Client: How does an antibody grip a site made of proline-rich loops and strands that mix hydrophobic and charged side chains? The target is a Burkholderiales general stress protein with an FMN-binding split barrel domain.

Target sequence: MHDMPLLCFNKATDPSAPDDLRINPAAVLYVEASRPDQIGQAIIHLLGQGTSVNAVTQSTATVVSAIGGLVSATRHYLAPPPDDRVSTVYFAPGNISHVRPNLPAAPDFWYVRFVDGSELRIVDPLPAGL

Starting Fv: VH: QVQLVQSGAEVKKPGASVKVSCKASGYTFTSGAMHWVRQAPGQGLEWVGWIRTRDGITFYAQKFRGRVTMTRDTSISTAYMELSRLRSDDTAVYYCARLKRYTSGGRFAYWGRGTLVTVSS VL: QAVLTQPPSVSGAPGQRVTISCTGSSSNIGAGNYVHWYQQLPGTAPKLLIYGDSYRASGVPDRFSGSKSGTSASLAITGLQAEDEADYYCQSWDSSTYNYVFGGGTQLTVL

The two are predicted to dock like this:
Amino acid sequence: MHDMPLLCFNKATDPSAPDDLRINPAAVLYVEASRPDQIGQAIIHLLGQGTSVNAVTQSTATVVSAIGGLVSATRHYLAPPPDDRVSTVYFAPGNISHVRPNLPAAPDFWYVRFVDGSELRIVDPLPAGL
Amino acid sequence: QVQLVQSGAEVKKPGASVKVSCKASGYTFTSGAMHWVRQAPGQGLEWVGWIRTRDGITFYAQKFRGRVTMTRDTSISTAYMELSRLRSDDTAVYYCARLKRYTSGGRFAYWGRGTLVTVSS
Amino acid sequence: QAVLTQPPSVSGAPGQRVTISCTGSSSNIGAGNYVHWYQQLPGTAPKLLIYGDSYRASGVPDRFSGSKSGTSASLAITGLQAEDEADYYCQSWDSSTYNYVFGGGTQLTVL
């Protein structure tokens, strides 16, 4: 059975020239909303892309619904104090290698490591089922 | 608005134990840790430890290990610090405090008003 | 003994500038960990004043400023006012003990 449908999204790289982004939902690591200074509405992070990201024109809600099976958490961005921020992130449990607490240094945080070695810092608590 | 409401002043004799409470409101109590900091009269601040309120995991400064026990009751959003085998130099104001959430810098943004514990013969 | 060293007291006249030093070690301030400052008025809990070395907490006048270099930090107060009379504490994180660590406090007197 090789008929895994790819999901189609519109890349936000040039509003006048829509790009098709066709993704295997099994390759999704996590999804988050675009920041105000980024184009598009949602950012899709894929397995094996390192720091490259895919900004799309669809809303985060649309992207999350289309992919399915994502769990939500609060991501913490490592930044200097005035730029410290949090946002909702939706990640694919199936691509997680492991989670670890940041104990005893910072009991407020967890690290989620994906199978490709990339990592998120999540504010405690982790989502149910992890 | 975050509020931390502490129990009232205590007077104890050497060798006794004291249990101070800290009732939290204005945030999800099970999110993060409650810290305890004490201040002897005319002295500086001294960090005692923390309890992660969701699951009760604790970490204490070395000076207090073996004498301090931190607990919580999530049904009433209350954290507790118990100090045993009291000595006169345990006389202090005991504060509960929280770090500012969502930062890695570890700053105490929220404080209770303090509970004076006096240990005297 | 406090982990971070502060002078026990400083004083200044209204309108003057004062500084309060905070000296740590390679395992706390020298490890690159943030320094925060608290103001404590008599009979009250400490209140966050400066965080992340140099950022003012909400409602703090711009005559308060913080800095950090090497293993030391400094709080500066310009245009000194009578209401600034308080105790001041620095605070950081110690990477070797996993403790939150405070200075011994500095009593500021406005003459």

Consultant: Prolines offer rings to pack against but no backbone NH, and any buried charge needs a partner. Every structure and outcome here is a computed view of the interface, with no laboratory measurement behind it. H: and L: mark the antibody's heavy and light chains, each numbered sequentially; unprefixed residues are the target's.

Client: H:Tyr102 rests against Val86 and Val123, with a backbone hydrogen bond to His76. Is H:Tyr102 to Arg a gain or a loss?

Consultant: A predicted loss. The variant has no reliable placement, perhaps because a charge suits those valines poorly.

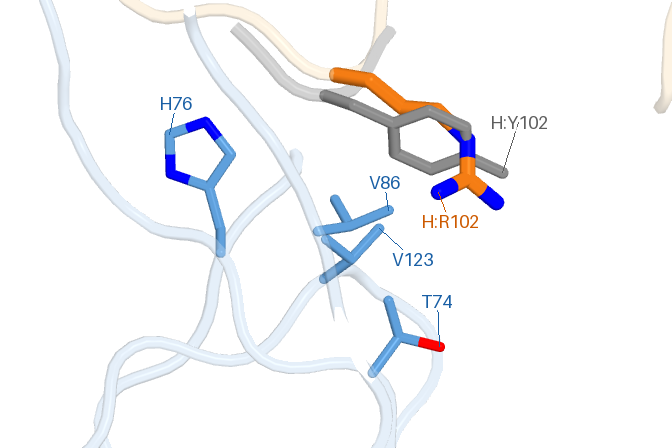
H:Tyr102 to Arg, old side chain gray and new orange, with target Thr74, His76, Val86 and Val123 in blue. Dashes in these pictures mark polar contacts in a single prediction; the description keeps to bonds found in a majority of the models.

Client: H:Gly32 grazes Asp108 and Asp124, H:Arg52 hydrogen-bonds to Pro107's backbone, and H:Ser104 brushes residues including Phe109 and Arg121. Do H:Gly32 to Leu, H:Arg52 to Asn and H:Ser104 to Gly make a better binder?

Consultant: No, a worse one, by prediction. Its position is uncertain, and the three effects cannot be separated.

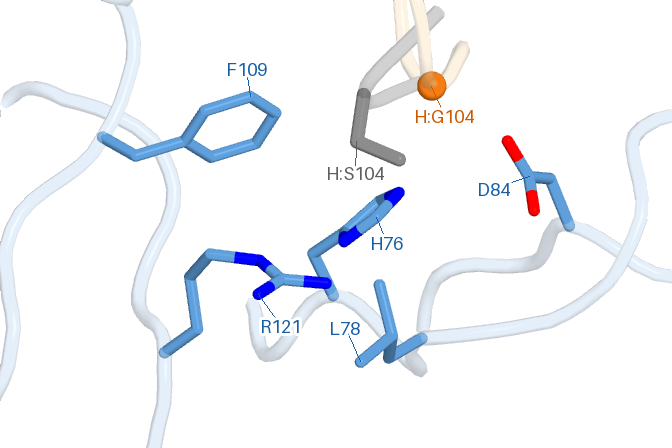
H:Ser104 to Gly, overlaid on the earlier pose, with target His76, Leu78, Asp84, Phe109 and Arg121.

Client: H:Trp50 covers Leu103, Pro104 and Pro107. Does H:Trp50 to Glu, with H:Tyr102 to Val at the valine patch, tighten binding?

Consultant: No, modelled binding is looser, with no dependable pose. Both substitutions remove nonpolar surface, so either could be responsible.

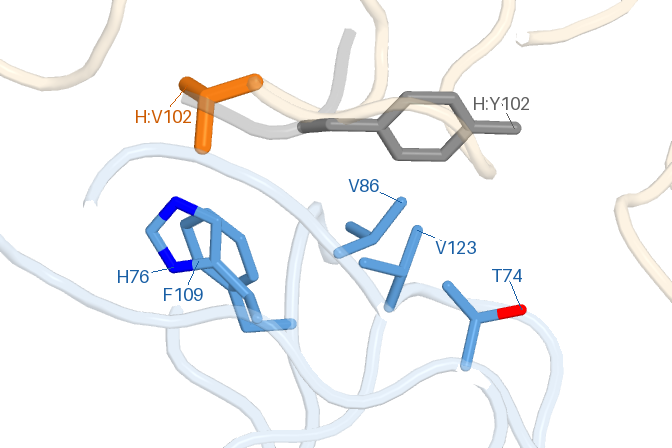
H:Tyr102 to Val, with target Thr74, His76, Val86, Phe109 and Val123.

Client: H:Phe59 lies against Pro104. Does pairing H:Phe59 to Val with H:Tyr102 to Val give tighter binding than the start?

Consultant: No; predicted binding is weaker and the placement unclear. Valine may be too short at one or both positions.

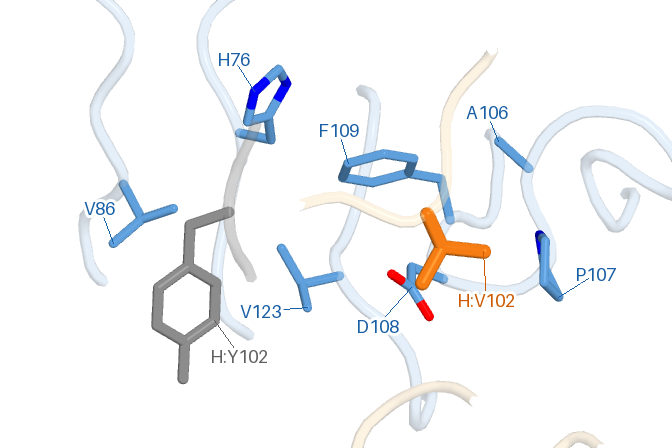
H:Tyr102 to Val, overlaid on the earlier pose, with target residues including His76, Val86 and Val123.

Client: L:Tyr98 also touches Pro104. Is L:Tyr98 to Met with H:Tyr102 to Leu a gain or a loss?

Consultant: Seemingly neither; the prediction is a wash, so the start remains the current lead. Both replacements keep the old contacts, although H:Ala33 loses its backbone hydrogen bond to Asp108. Sizeable nonpolar side chains can apparently stand in for these rings.

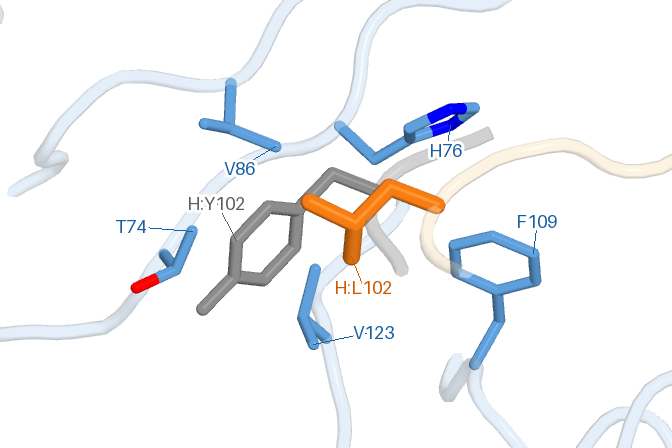
H:Tyr102 to Leu, with target Thr74, His76, Val86, Phe109 and Val123.

Client: H:Gly105 makes no consistent target contact. Does H:Gly105 to Asp improve the binder?

Consultant: Yes, the predicted improvement is large, and this becomes the current lead. The aspartate only grazes Pro81. Elsewhere, H:Ser31 and H:Gly32 gain backbone-mediated hydrogen bonds with Asp124, and H:Arg52 meets Leu103. The H:Arg54 salt bridge to Asp124 and the L:Tyr100 hydrogen bond to Ala105 disappear. Direct contact explains little; replacing a flexible glycine may steady the loop.

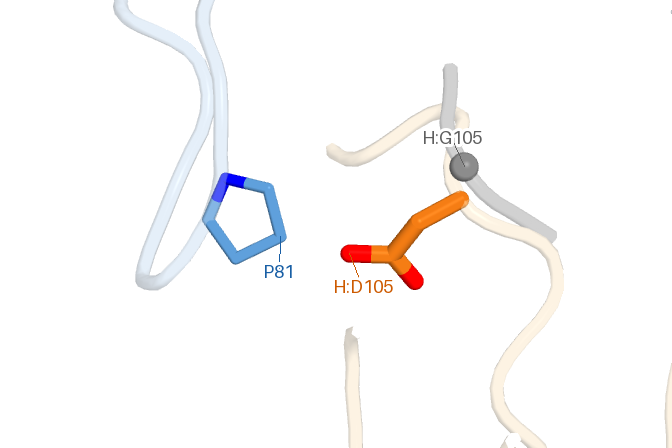
H:Gly105 to Asp, with target Pro81.

Client: L:Tyr51 and L:Tyr55 sit against Pro81 and Pro82, and L:Tyr55 hydrogen-bonds to Pro81's backbone. Does the variant with L:Tyr51 to Arg and L:Tyr55 to Asn bind more tightly than the current lead?

Consultant: No, it is expected to bind far less tightly. No trustworthy pose emerges, plausibly because the prolines lose two aromatic partners at once.

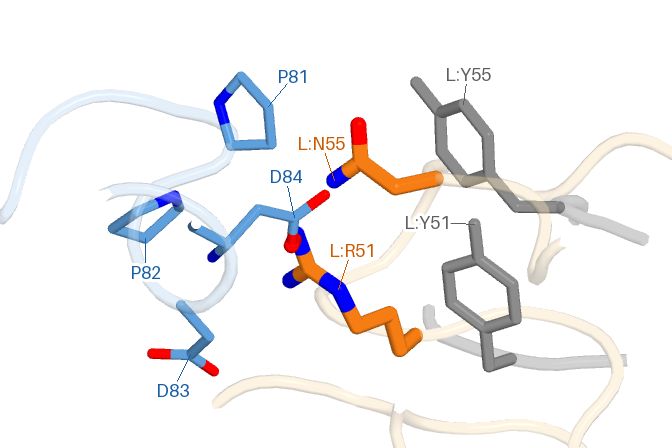
L:Tyr51 to Arg and L:Tyr55 to Asn, with target Pro81, Pro82, Asp83 and Asp84.

Client: H:Trp50 still spans Leu103, Pro104 and Pro107, while H:Tyr102 now touches Thr74 and both valines. Is binding tighter with H:Trp50 to Phe and H:Tyr102 to Lys?

Consultant: No; computed binding is far weaker and the arrangement uncertain. The smaller ring and a charge beside the valines could each contribute.

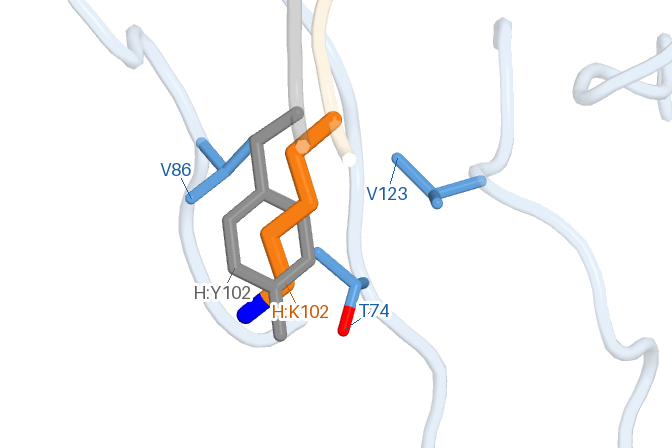
H:Tyr102 to Lys, with target Thr74, Val86 and Val123.

Client: At that same patch, is H:Tyr102 to Arg alone a gain or a loss for the current lead?

Consultant: A large predicted loss. Arginine only skims the patch, and H:Arg52 lets go of Leu103 and Pro107, although the H:Arg54 salt bridge and L:Tyr100 hydrogen bond return. This again suggests that the valines need a nonpolar partner.

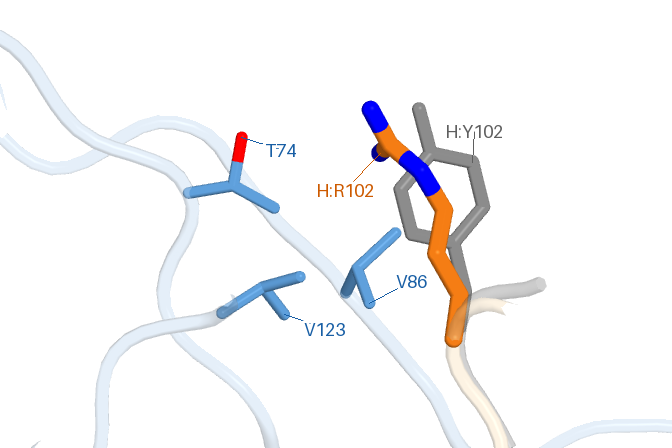
H:Tyr102 to Arg, with target Thr74, Val86 and Val123.

Client: Does H:Phe59 to Leu, replacing a ring that contacts Pro104, make a better binder?

Consultant: No, a far worse one is predicted, without a reliable pose. Leucine is hydrophobic too, so the flat aromatic face probably matters.

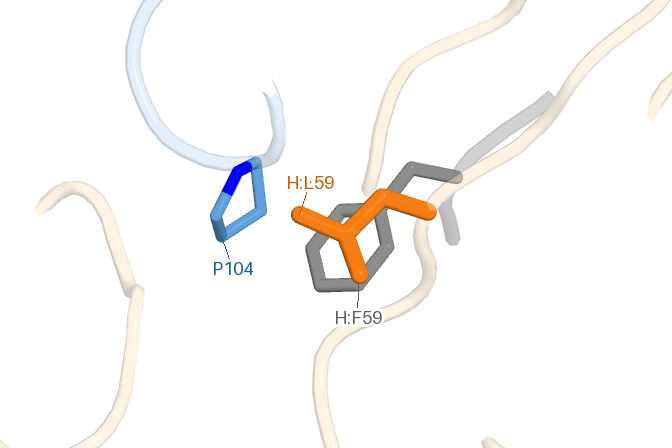
H:Phe59 to Leu, with target Pro104.

Client: H:Arg107 has no lasting hold on the target. Does H:Arg107 to Tyr tighten binding?

Consultant: No, modelled binding loosens. Tyrosine finds no hold either. Asp124 trades its hydrogen bonds with H:Ser31 and H:Gly32 for salt bridges with H:Arg52 and H:Arg54, and packing shifts around Leu103 and Pro104. The effect looks indirect, perhaps through loop shape.

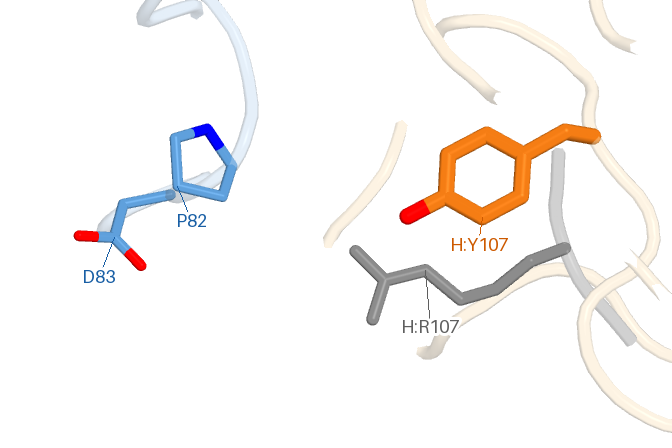
H:Arg107 to Tyr, with target Pro82 and Asp83.

Client: H:Ala33 touches Pro107 and has a backbone hydrogen bond to Asp108; L:Tyr55 holds Pro81 and Pro82. Is binding tighter with H:Ala33 to Val and L:Tyr55 to Arg?

Consultant: Yes, predicted binding is tighter, and both enter the current lead. L:Arg55 preserves the proline packing and the hydrogen bond to Pro81, presumably through its long stem and polar tip. H:Val33 keeps Pro107 but loses the Asp108 bond. H:Arg54 regains its salt bridge, while H:Arg52 leaves Leu103. Neither substitution can be credited alone.

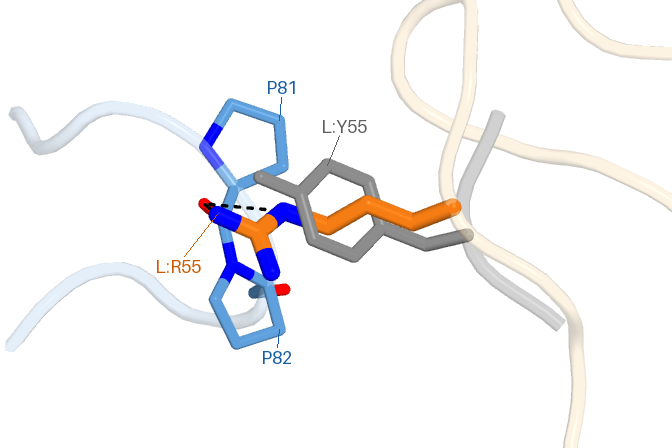
L:Tyr55 to Arg, with target Pro81 and Pro82.

Client: H:Gly32 brushes Asp108, and H:Trp50 covers its usual three residues. Is H:Gly32 to Asn with H:Trp50 to Phe a gain or a loss?

Consultant: A large loss, as computed. Asparagine still only brushes Asp108. Phenylalanine keeps Pro104 and Pro107 but misses Leu103, and L:Tyr98 slips off Ala105. The larger ring may be needed for reach, though no variant isolates it.

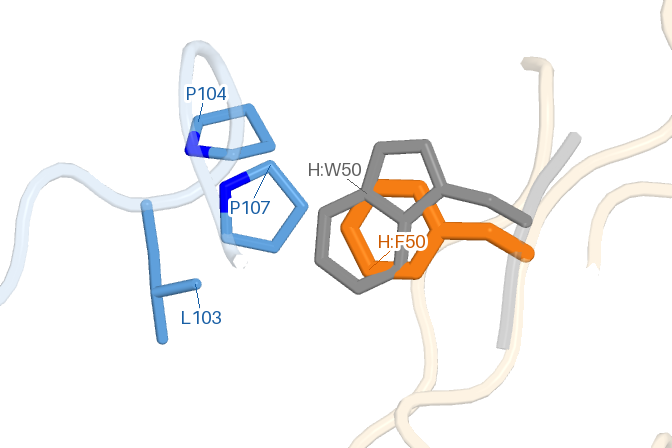
H:Trp50 to Phe, with target Leu103, Pro104 and Pro107.

Client: H:Thr30 lacks a stable contact, H:Val33 touches Pro107, and H:Arg54 forms a salt bridge with Asp124 while leaning on Pro125. Do H:Thr30 to Ile, H:Val33 to Ala and H:Arg54 to His make a better binder?

Consultant: Yes, by prediction they do, and all three are kept. H:Ile30 grazes Asp124 and Pro125, H:Ala33 recovers the Asp108 bond, and H:His54 hydrogen-bonds to Asp124 while retaining Pro125. H:Thr103 settles against Asp84 and H:Asp105 against Pro81, while H:Ser104 loses its hydrogen bonds to Asp84. The salt bridge seems dispensable, but each substitution's share is unknown.

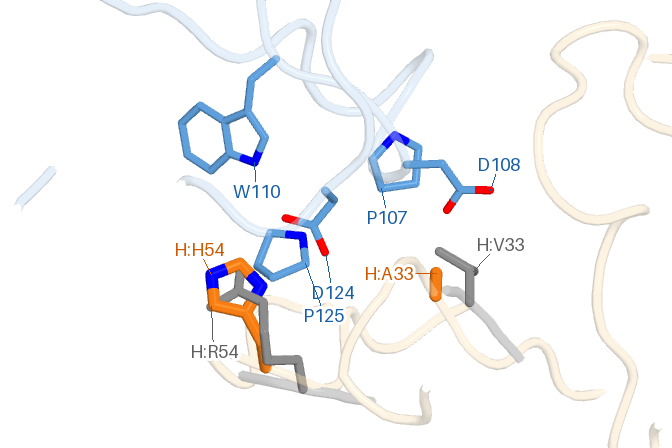
H:Arg54 to His and H:Val33 to Ala, with target Pro107, Asp108, Trp110, Asp124 and Pro125.

Client: Which design is best overall?

Consultant: That variant, which differs from the start by H:Ile30, H:His54, H:Asp105 and L:Arg55. It is predicted to bind far better than the start, with moderate confidence in its interface.

Its sequence: VH: QVQLVQSGAEVKKPGASVKVSCKASGYTFISGAMHWVRQAPGQGLEWVGWIRTHDGITFYAQKFRGRVTMTRDTSISTAYMELSRLRSDDTAVYYCARLKRYTSDGRFAYWGRGTLVTVSS VL: QAVLTQPPSVSGAPGQRVTISCTGSSSNIGAGNYVHWYQQLPGTAPKLLIYGDSRRASGVPDRFSGSKSGTSASLAITGLQAEDEADYYCQSWDSSTYNYVFGGGTQLTVL

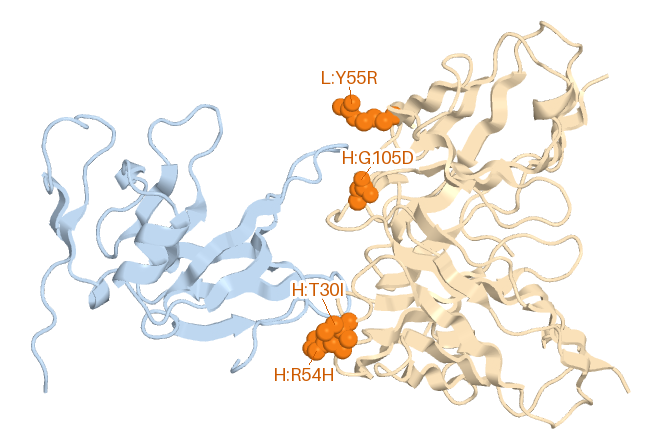
The final complex, target pale blue and binder pale orange, with side chains that differ from the start as orange spheres.

Client: What does this target want from a binder?

Consultant: The predictions favor broad side chains against the prolines: aromatic H:Trp50 and H:Phe59 around Pro104, and L:Tyr34, L:Tyr51 and a long hydrogen-bond donor such as L:Arg55 around Pro81. Val86 and Val123 suit H:Tyr102, with leucine apparently tolerated. Asp124 is well served by hydrogen bonds from H:Ser31, H:Gly32 and H:His54. H:Asp105 and H:Arg107 are favored despite little direct contact.

The predictions argue against a positive charge at H:102 or an aliphatic residue at H:59. Less certainly, since those substitutions come only in combinations, they discourage valine at H:102, shrinking H:Trp50, and replacing the tyrosines at L:51 and L:55 together.